The binder covers a surface of helix, strand and flanking loops on the acyl-coenzyme A thioesterase THEM4 from an unclassified Candidatus Cloacimonadota. All structures and binding effects here are computed, so however plausible, they remain unmeasured predictions.

Target, possibly one domain of the protein: MEELRFDTCFACGKHNEHGLKLKFSYYEGKAVAEFASPACYEGYPGVIHGGIISTLMDEAMAKAILMSGNSAVTAQLTSHFRKPLRTGIKVLVSGWITEAKSRTIKAAAQIADATGTIIATAEAVFIISGG

Starting minibinder, 75 residues: GRSRPPKFLVEVIFYIRVPNPDGDVEDVEATFEQDAETEDEAEEAAAFLKAFFTASYPGRGVEVFEIEAEIEDIG

Here is the predicted structure of the unmutated complex.
């Protein structure tokens, strides 16, 4: 399977809908999505790229902030990888606000497998924006 | 004993201009940190973060005017 971003035929054409597209639901103050990675996001065989993991968590936090009625952009993100994320393993990606001020919003995220084992965590600061 | 692979610290800094609700524009150093077990993984992570957020910020009305990345052997 060719990488979607770097395959000119699939990247330019009719398969953009097959890219990384999380469907978040909002429940009890958290944005939550299920995710199981295709092989094209591997950093090495069977293991998902750390940059992908960070962006999953950033998107979850950003979604939680959006659902709270705020427009904000990431100004600080620290990611902590506890366990490898294996290709094809279903996980839950969650994000939530931990502190909200007039100019900044702090948020946290986690990725957990079906047994509740923590795969990764993140904390972030977002800056409220005019956009 | 306890076995730990070598560690690398990945830091990417985006220098961005963020419009605030008052209509002013604020210059911000947006910092992204994570670790990696190998130098190759660290380089891939830095490259991915740079590519992803370079595309993401303008979609939110935020201008990126400089990017720096650093990988440090910490283990």
């Amino acid at each position: 399977m060719e990488e979607l971003r770097f395959d000119t035929c699939f990247a330019c054409g009719k398969h953009n809908e097959h890219g990384l597209k999380l469907k978040f639901s909002y429940y009890e103050g958290k944005a939550v999505a299920e995710f199981a990675s295709p092989a094209c996001y591997e950093g090495y065989p069977g293991v998902i790229h750390g940059g992908i993991i960070s962006t999953l968590m950033d998107e979850a936090m950003a979604k939680a902030i959006l659902m709270s009625g705020n427009s904000a952009v990431t100004a600080q993100l620290t990611s902590h990888f506890r366990k490898p994320l294996r290709t094809g393993i279903k996980v839950l990606v969650s994000g939530w606000i931990t502190e909200a001020k007039s100019r900044t919003i702090k948020a946290a995220a986690q990725i957990a497998d079906a047994t509740g084992t923590i795969i990764a965590t993140a904390e972030a600061v977002f800056i409220i924006s005019g956009g | 004993g306890r076995s730990r692979p070598p560690k690398f610290l990945v830091e990417v800094i985006f220098y961005i201009r963020v419009p605030n609700p008052d209509g002013d524009v604020e210059d911000v150093e947006a910092t992204f940190e994570q670790d990696a077990e190998t130098e190759d993984e660290a380089e891939e992570a830095a490259a991915f973060l740079k590519a992803f957020f370079t595309a993401s910020y303008p979609g939110r009305g935020v201008e990126v005017f400089e990017i720096e990345a650093e990988i440090e052997d910490i283990g």

The binder's second strand pairs with the target's backbone at A75, L77 and S79. Its first helix lies across target H49 to D58, and its first strand reaches the target's C-terminal end. Each candidate mutates the running best, initially the starting design.

## Candidate 1

What does I16->V/E44->I/F52->L do? It is predicted to destabilize the complex greatly. Binder I16, in the first strand, and E44, in the helix, only graze the target, whereas helix residue F52 rests on target T55. The candidate has no reliable pose. Losing the aromatic ring is a plausible cause, though the mutations cannot be separated.

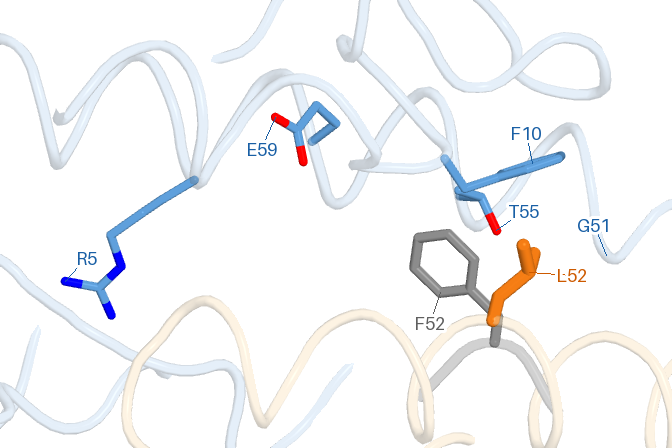
F52->L near target T55 and E59, with the old side chain gray, the new one orange and target residues blue. Only one of the repeated predictions is pictured each time, with dashes for its possible hydrogen bonds; the text goes by what most predictions agree on, which may be fewer bonds.

## Candidate 2

How does A30->V/F48->D fare? The calculation strongly disfavors it. Binder A30, in the second strand, sits against target A75, and the helix's F48 covers target H49, G51, I52 and T55. No dependable binding mode remains. Aspartate probably puts a charge where a broad nonpolar face fits, and valine may add crowding.

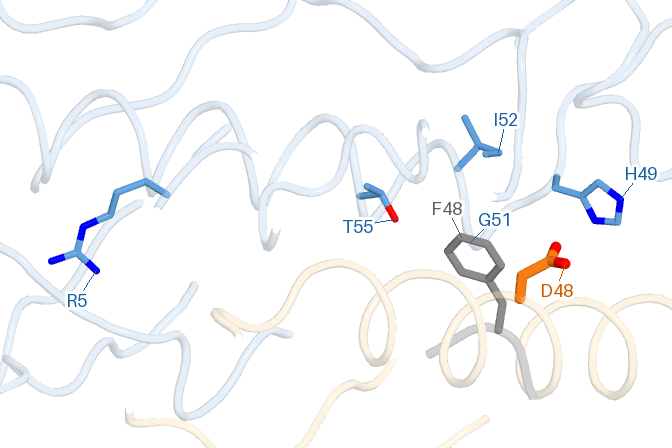
F48->D with target H49, G51, I52 and T55.

## Candidate 3

What follows from two charge reversals in the second strand, E26->R/E33->K? The ranking is about unchanged. Binder E26 forms a salt bridge with target R103. Arginine instead brings like charges together, but packs on target I127 and hydrogen bonds to the I128 backbone, which may compensate. Binder K33 retains the backbone bonds to target L77 and S79 and adds contact with T78. Neither mutation is kept.

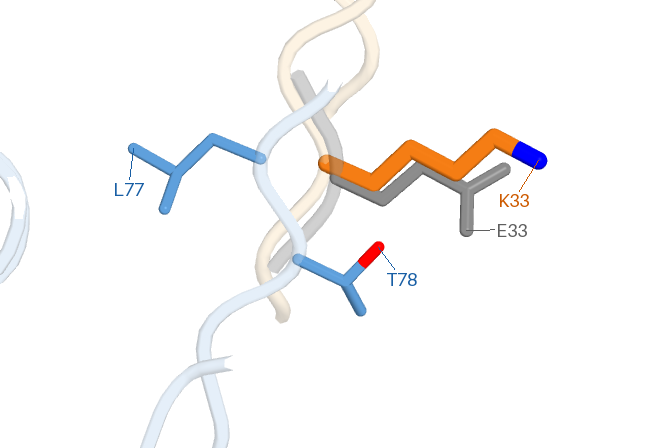
E33->K beside target L77 and T78.

## Candidate 4

What is the effect of Q34->L/L49->G? The modelled interface deteriorates sharply. Binder Q34, in the second strand, hydrogen bonds to target S54 and packs on F81, while the helix's L49 brushes S54. The candidate cannot be placed with confidence. Leucine cannot make glutamine's side-chain bond, and glycine tends to loosen helices, so either could be responsible.

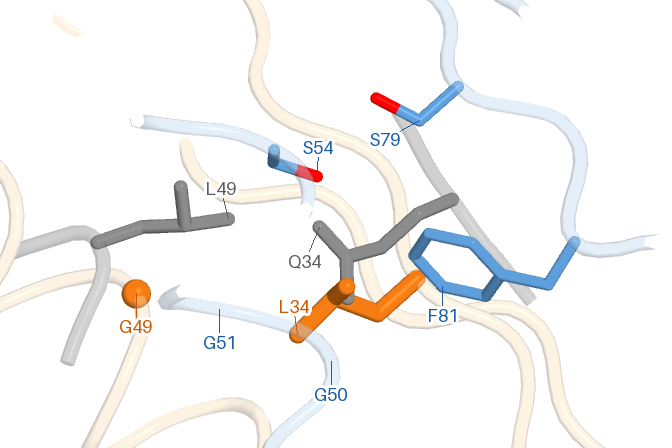
Q34->L/L49->G, overlaid on the earlier pose, near target G51, S54 and F81.

## Candidate 5

Where does I16->L/N20->M/E44->A rank? Far worse than the running best. Binder positions 16 and 20, in the first strand, and 44, in the helix, touch the target only lightly before and after. M20 trades slight contact with target R103 for I127, and A44 loses target G43 but still skims H49. These small shifts do not explain the drop.

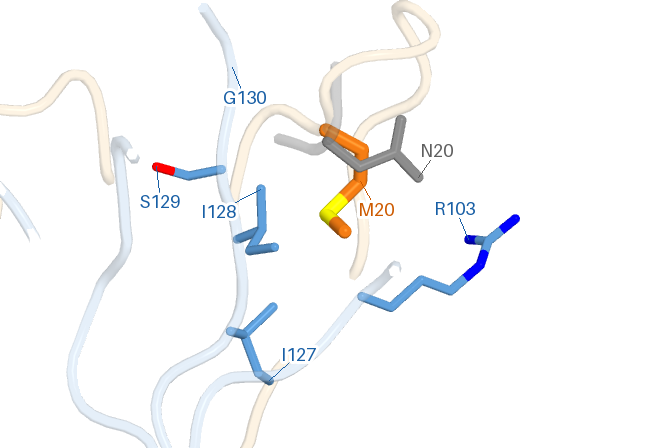
N20->M near target R103 and I127 through G130.

## Candidate 6

How does the complex respond to V28->A/E44->D/F52->A? A large destabilization is predicted. Binder V28, in the second strand, packs on target I127, and binder F52 on target T55. With all three side chains shortened, no credible pose emerges. The two alanines probably remove nonpolar packing at separate parts of the interface.

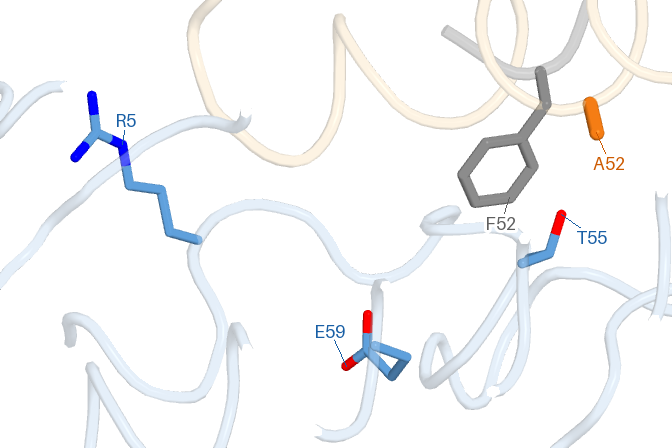
F52->A with target R5, T55 and E59.

## Candidate 7

What comes of P21->H/E33->N/F52->Y? It ranks worse. The binder's loop residue P21 packs on target I128 and S129, which histidine only skims. Binder N33 preserves the strand pairing. Binder Y52 keeps target T55, adds F10 and hydrogen bonds to E59. Looser loop packing may outweigh these additions, although no mutation is tested alone.

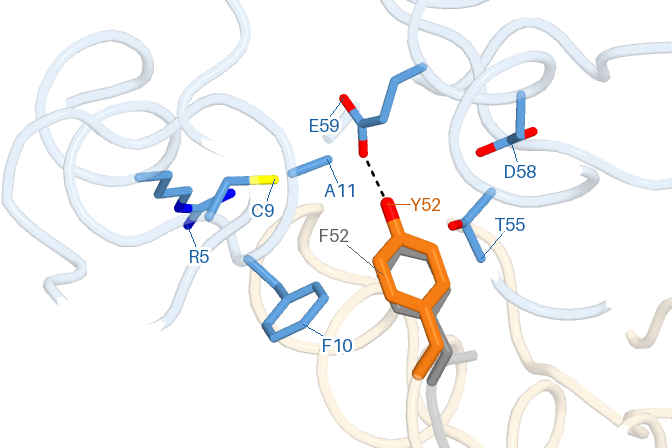
F52->Y among target F10, T55, D58 and E59.

## Candidate 8

What happens with E29->Y/A30->K/F32->I, all in the second strand? The calculation disfavors it heavily. Binder E29 grazes target A75, A30 packs against it, and F32 lies on target T74 and L77. The new pose is too uncertain to interpret. Lysine may be too long for alanine's place, and branched isoleucine may fit poorly where the ring lies.

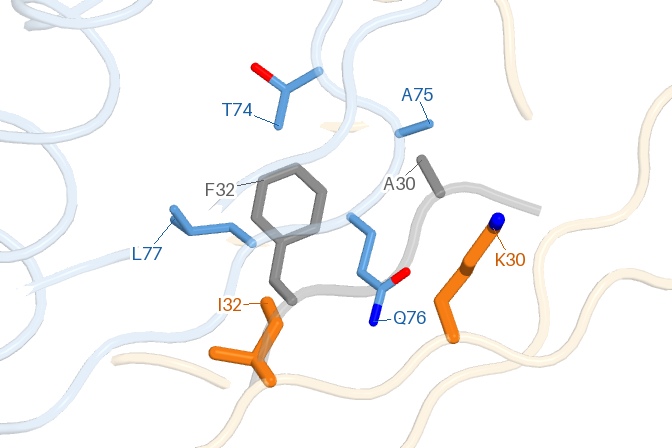
F32->I/A30->K along target T74 through L77.

## Candidate 9

How does P21->A/A30->L compare? The modelled interface deteriorates severely. Binder P21 and A30 pack on target I128/S129 and A75 respectively, and their replacement leaves no trustworthy pose. Valine, lysine and leucine at binder position 30 have now all accompanied steep drops. That suggests limited room beside the paired strands, although each came with other mutations.

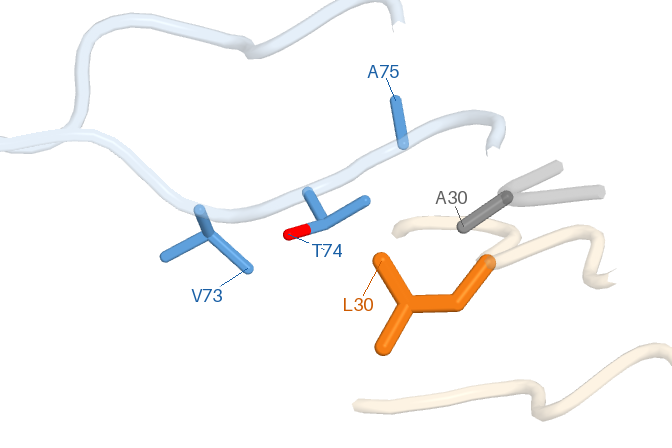
A30->L next to target V73, T74 and A75.

## Candidate 10

What does the helix pair E41->R/A45->D do? It is predicted to stabilize the complex. Binder R41 packs on target Y44, as glutamate does. Binder A45 only brushes target H49 and G51, but D45 packs on G50 and hydrogen bonds to H49 and the backbones of G50 and G51. A carboxylate suits the free backbone NH groups typical of a helix's start, which may explain the gain, though arginine could contribute. Both mutations enter the running best.

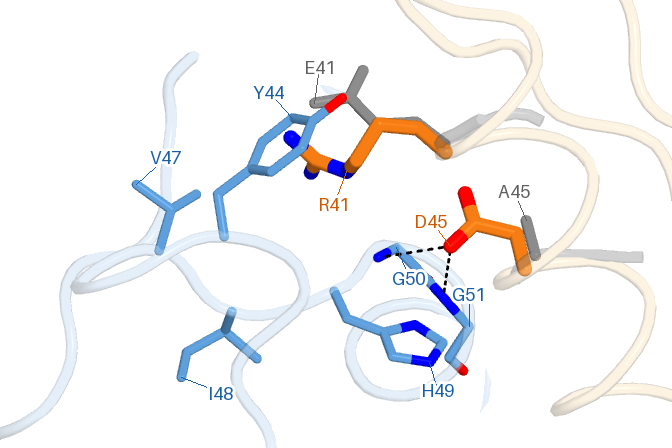
A45->D/E41->R with target Y44, H49, G50 and G51.

## Candidate 11

Where does R2->D/R41->D/F52->Y land? It ranks far worse. In the running best, binder loop residue R2 has no steady contact, R41 packs on target Y44, and F52 touches target L20, T55 and E59. The candidate finds no convincing pose. Aspartate at binder position 41 may be too short for the tyrosine ring that both glutamate and arginine reach, and the added negative charge may also matter.

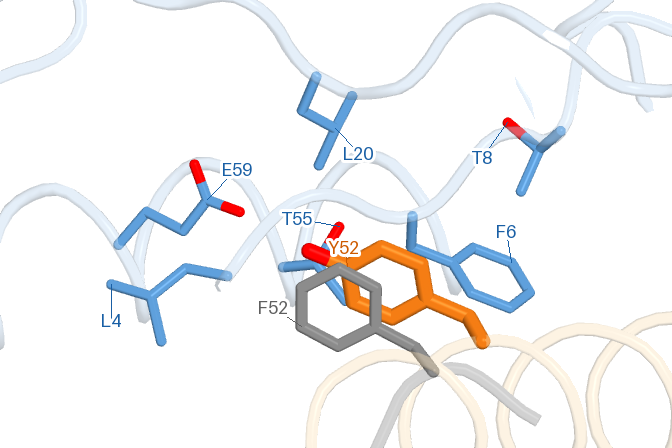
F52->Y, overlaid on the earlier pose, near target L20, T55 and E59.

## Candidate 12

What is the result of F32->M/E33->T/F52->Y? The modelled interface improves. In the binder's second strand, M32 keeps phenylalanine's packing on target T74 and L77, and T33 keeps the backbone bonds. Binder Y52 leaves target L20 but packs on T55, D58 and E59, hydrogen bonding to D58.

Nearby, binder F53 gains target T74 and L77, perhaps because flexible methionine makes room. Binder E44 replaces D45 in bonding to target H49, and binder F48 loses target T55. Since F52->Y also appears in two poorer candidates, the credit belongs to the combination. All three mutations are carried forward.

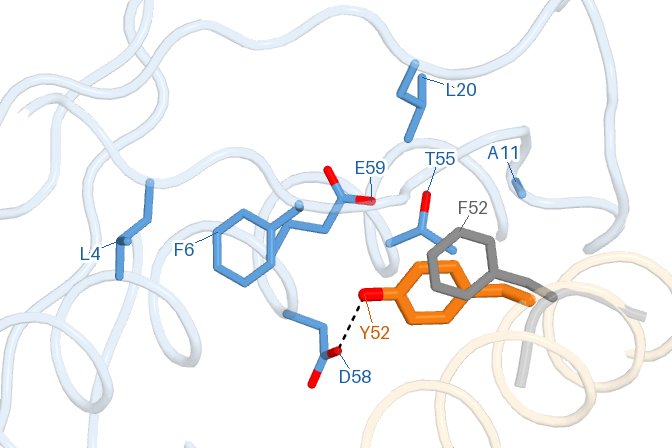
F52->Y against target L20, T55, D58 and E59.

## Candidate 13

How does E44->L/A51->E, in the helix, affect the design? The calculation shows no real preference. Binder L44 loses glutamate's hydrogen bond to target H49 but still packs there, suggesting that the bond is dispensable. Binder position 51 stays peripheral, brushing target F10 and G13 instead of C12. The running best stands.

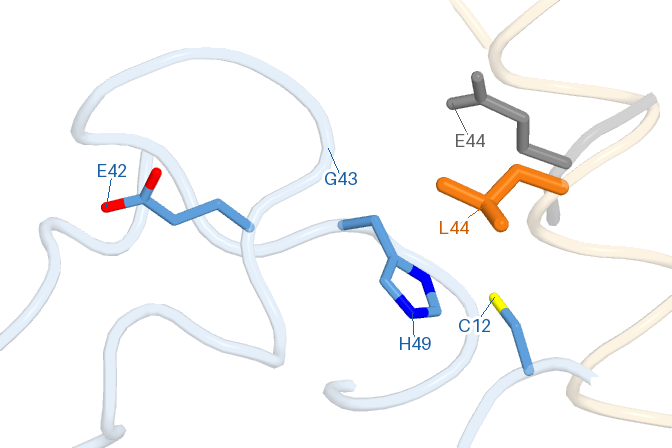
E44->L near target G43 and H49.

## Candidate 14

What about R2->F/P19->L/L49->S? It is predicted to destabilize the complex substantially. Binder position 2 still has no steady contact, and L19, in the first strand, retains the backbone bond to target G130. Binder S49 loses leucine's light touch on target G51 and S54, while binder D22 gains a salt bridge with target R103. The contacts hardly explain the result, though serine and the loss of proline might unsettle the binder's own fold.

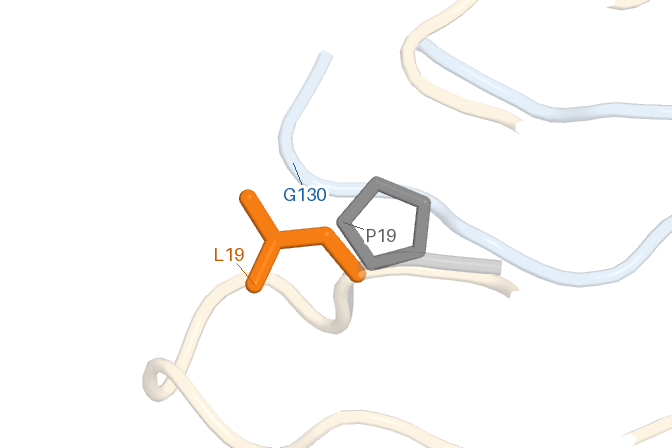
P19->L beside target G130.

## Candidate 15

What changes with T31->V/E44->L? It ranks level with the running best. Binder V31, branched like threonine and well suited to a strand, preserves the backbone bonds to target A75 and L77. Binder L44 again packs on target H49 without bonding to it, and binder D45 regains that bond, possibly compensating. Neither mutation is adopted.

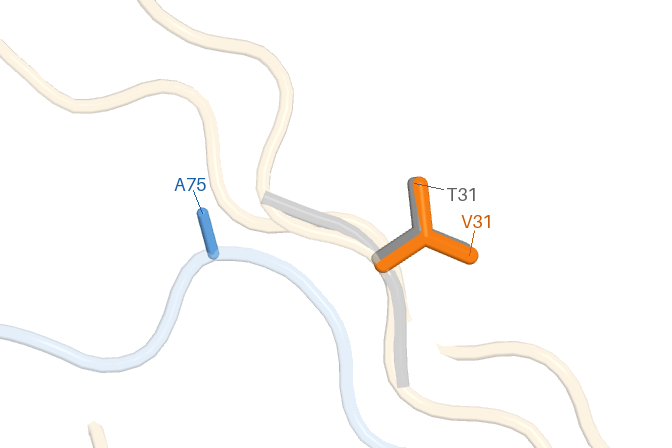
T31->V next to target A75.

## Candidate 16

How is Q34->R/Y52->D judged? It is strongly disfavored by the calculation. Binder Q34 engages target S54 and F81, and binder Y52 lies over target T55, D58 and E59. The candidate has no well-defined pose. Aspartate would remove the ring and face two acidic residues, while arginine may be too large for glutamine's site. The running best is retained.

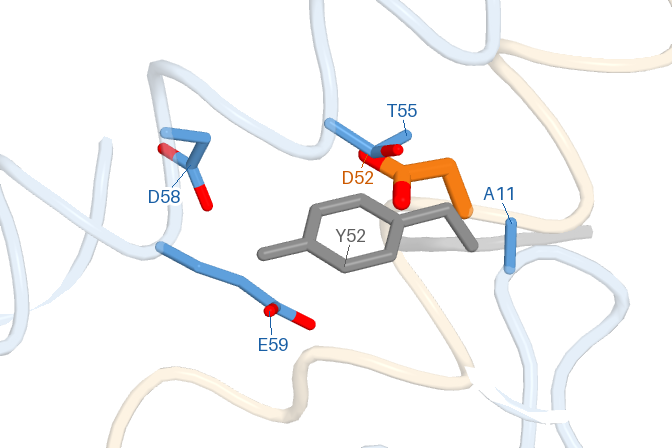
Y52->D, overlaid on the earlier pose, near target T55, D58 and E59.

## What this target wants

The best design overall is candidate 12, which carries F32->M/E33->T/E41->R/A45->D/F52->Y and ranks better than the start, with a confidently modelled interface.

Final sequence: GRSRPPKFLVEVIFYIRVPNPDGDVEDVEATMTQDAETEDRAEEDAAFLKAYFTASYPGRGVEVFEIEAEIEDIG

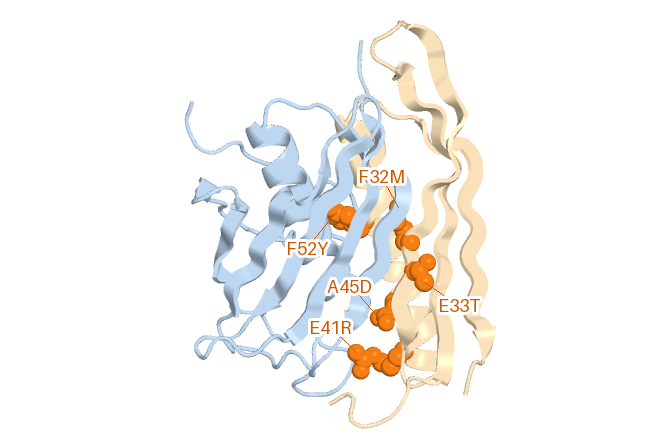
The final complex, with the target pale blue, the binder pale orange and side chains that differ from the start as orange spheres.

Because mutations always come in groups, single-position preferences are inferences. The predictions favor a binder strand paired with target A75, L77 and S79. Binder positions 31 and 33 bond through their backbones and allow some variety. Around them, the favored pattern is valine at 28 against target I127, small alanine at 30, methionine at 32 on target T74 and L77, and glutamine at 34 for target S54 and F81.

On the binder's helix, the predictions favor arginine at 41 against target Y44, together with aspartate at 45 for the backbone of target G50 and G51. Aromatic side chains cover the neighboring surface: binder F48 on target H49, G51 and I52, binder Y52 on target T55, D58 and E59, and the unmutated binder F53 and Y57 near target T74. Binder position 44 accepts glutamate or leucine, and the salt bridge from binder E26 appears replaceable.

The predictions argue against enlarging binder position 30, placing aspartate at 41, 48 or 52, removing the ring at 52, or replacing P21, Q34 or L49. Even residues with little target contact deserve caution, since candidates that alter them can rank far worse.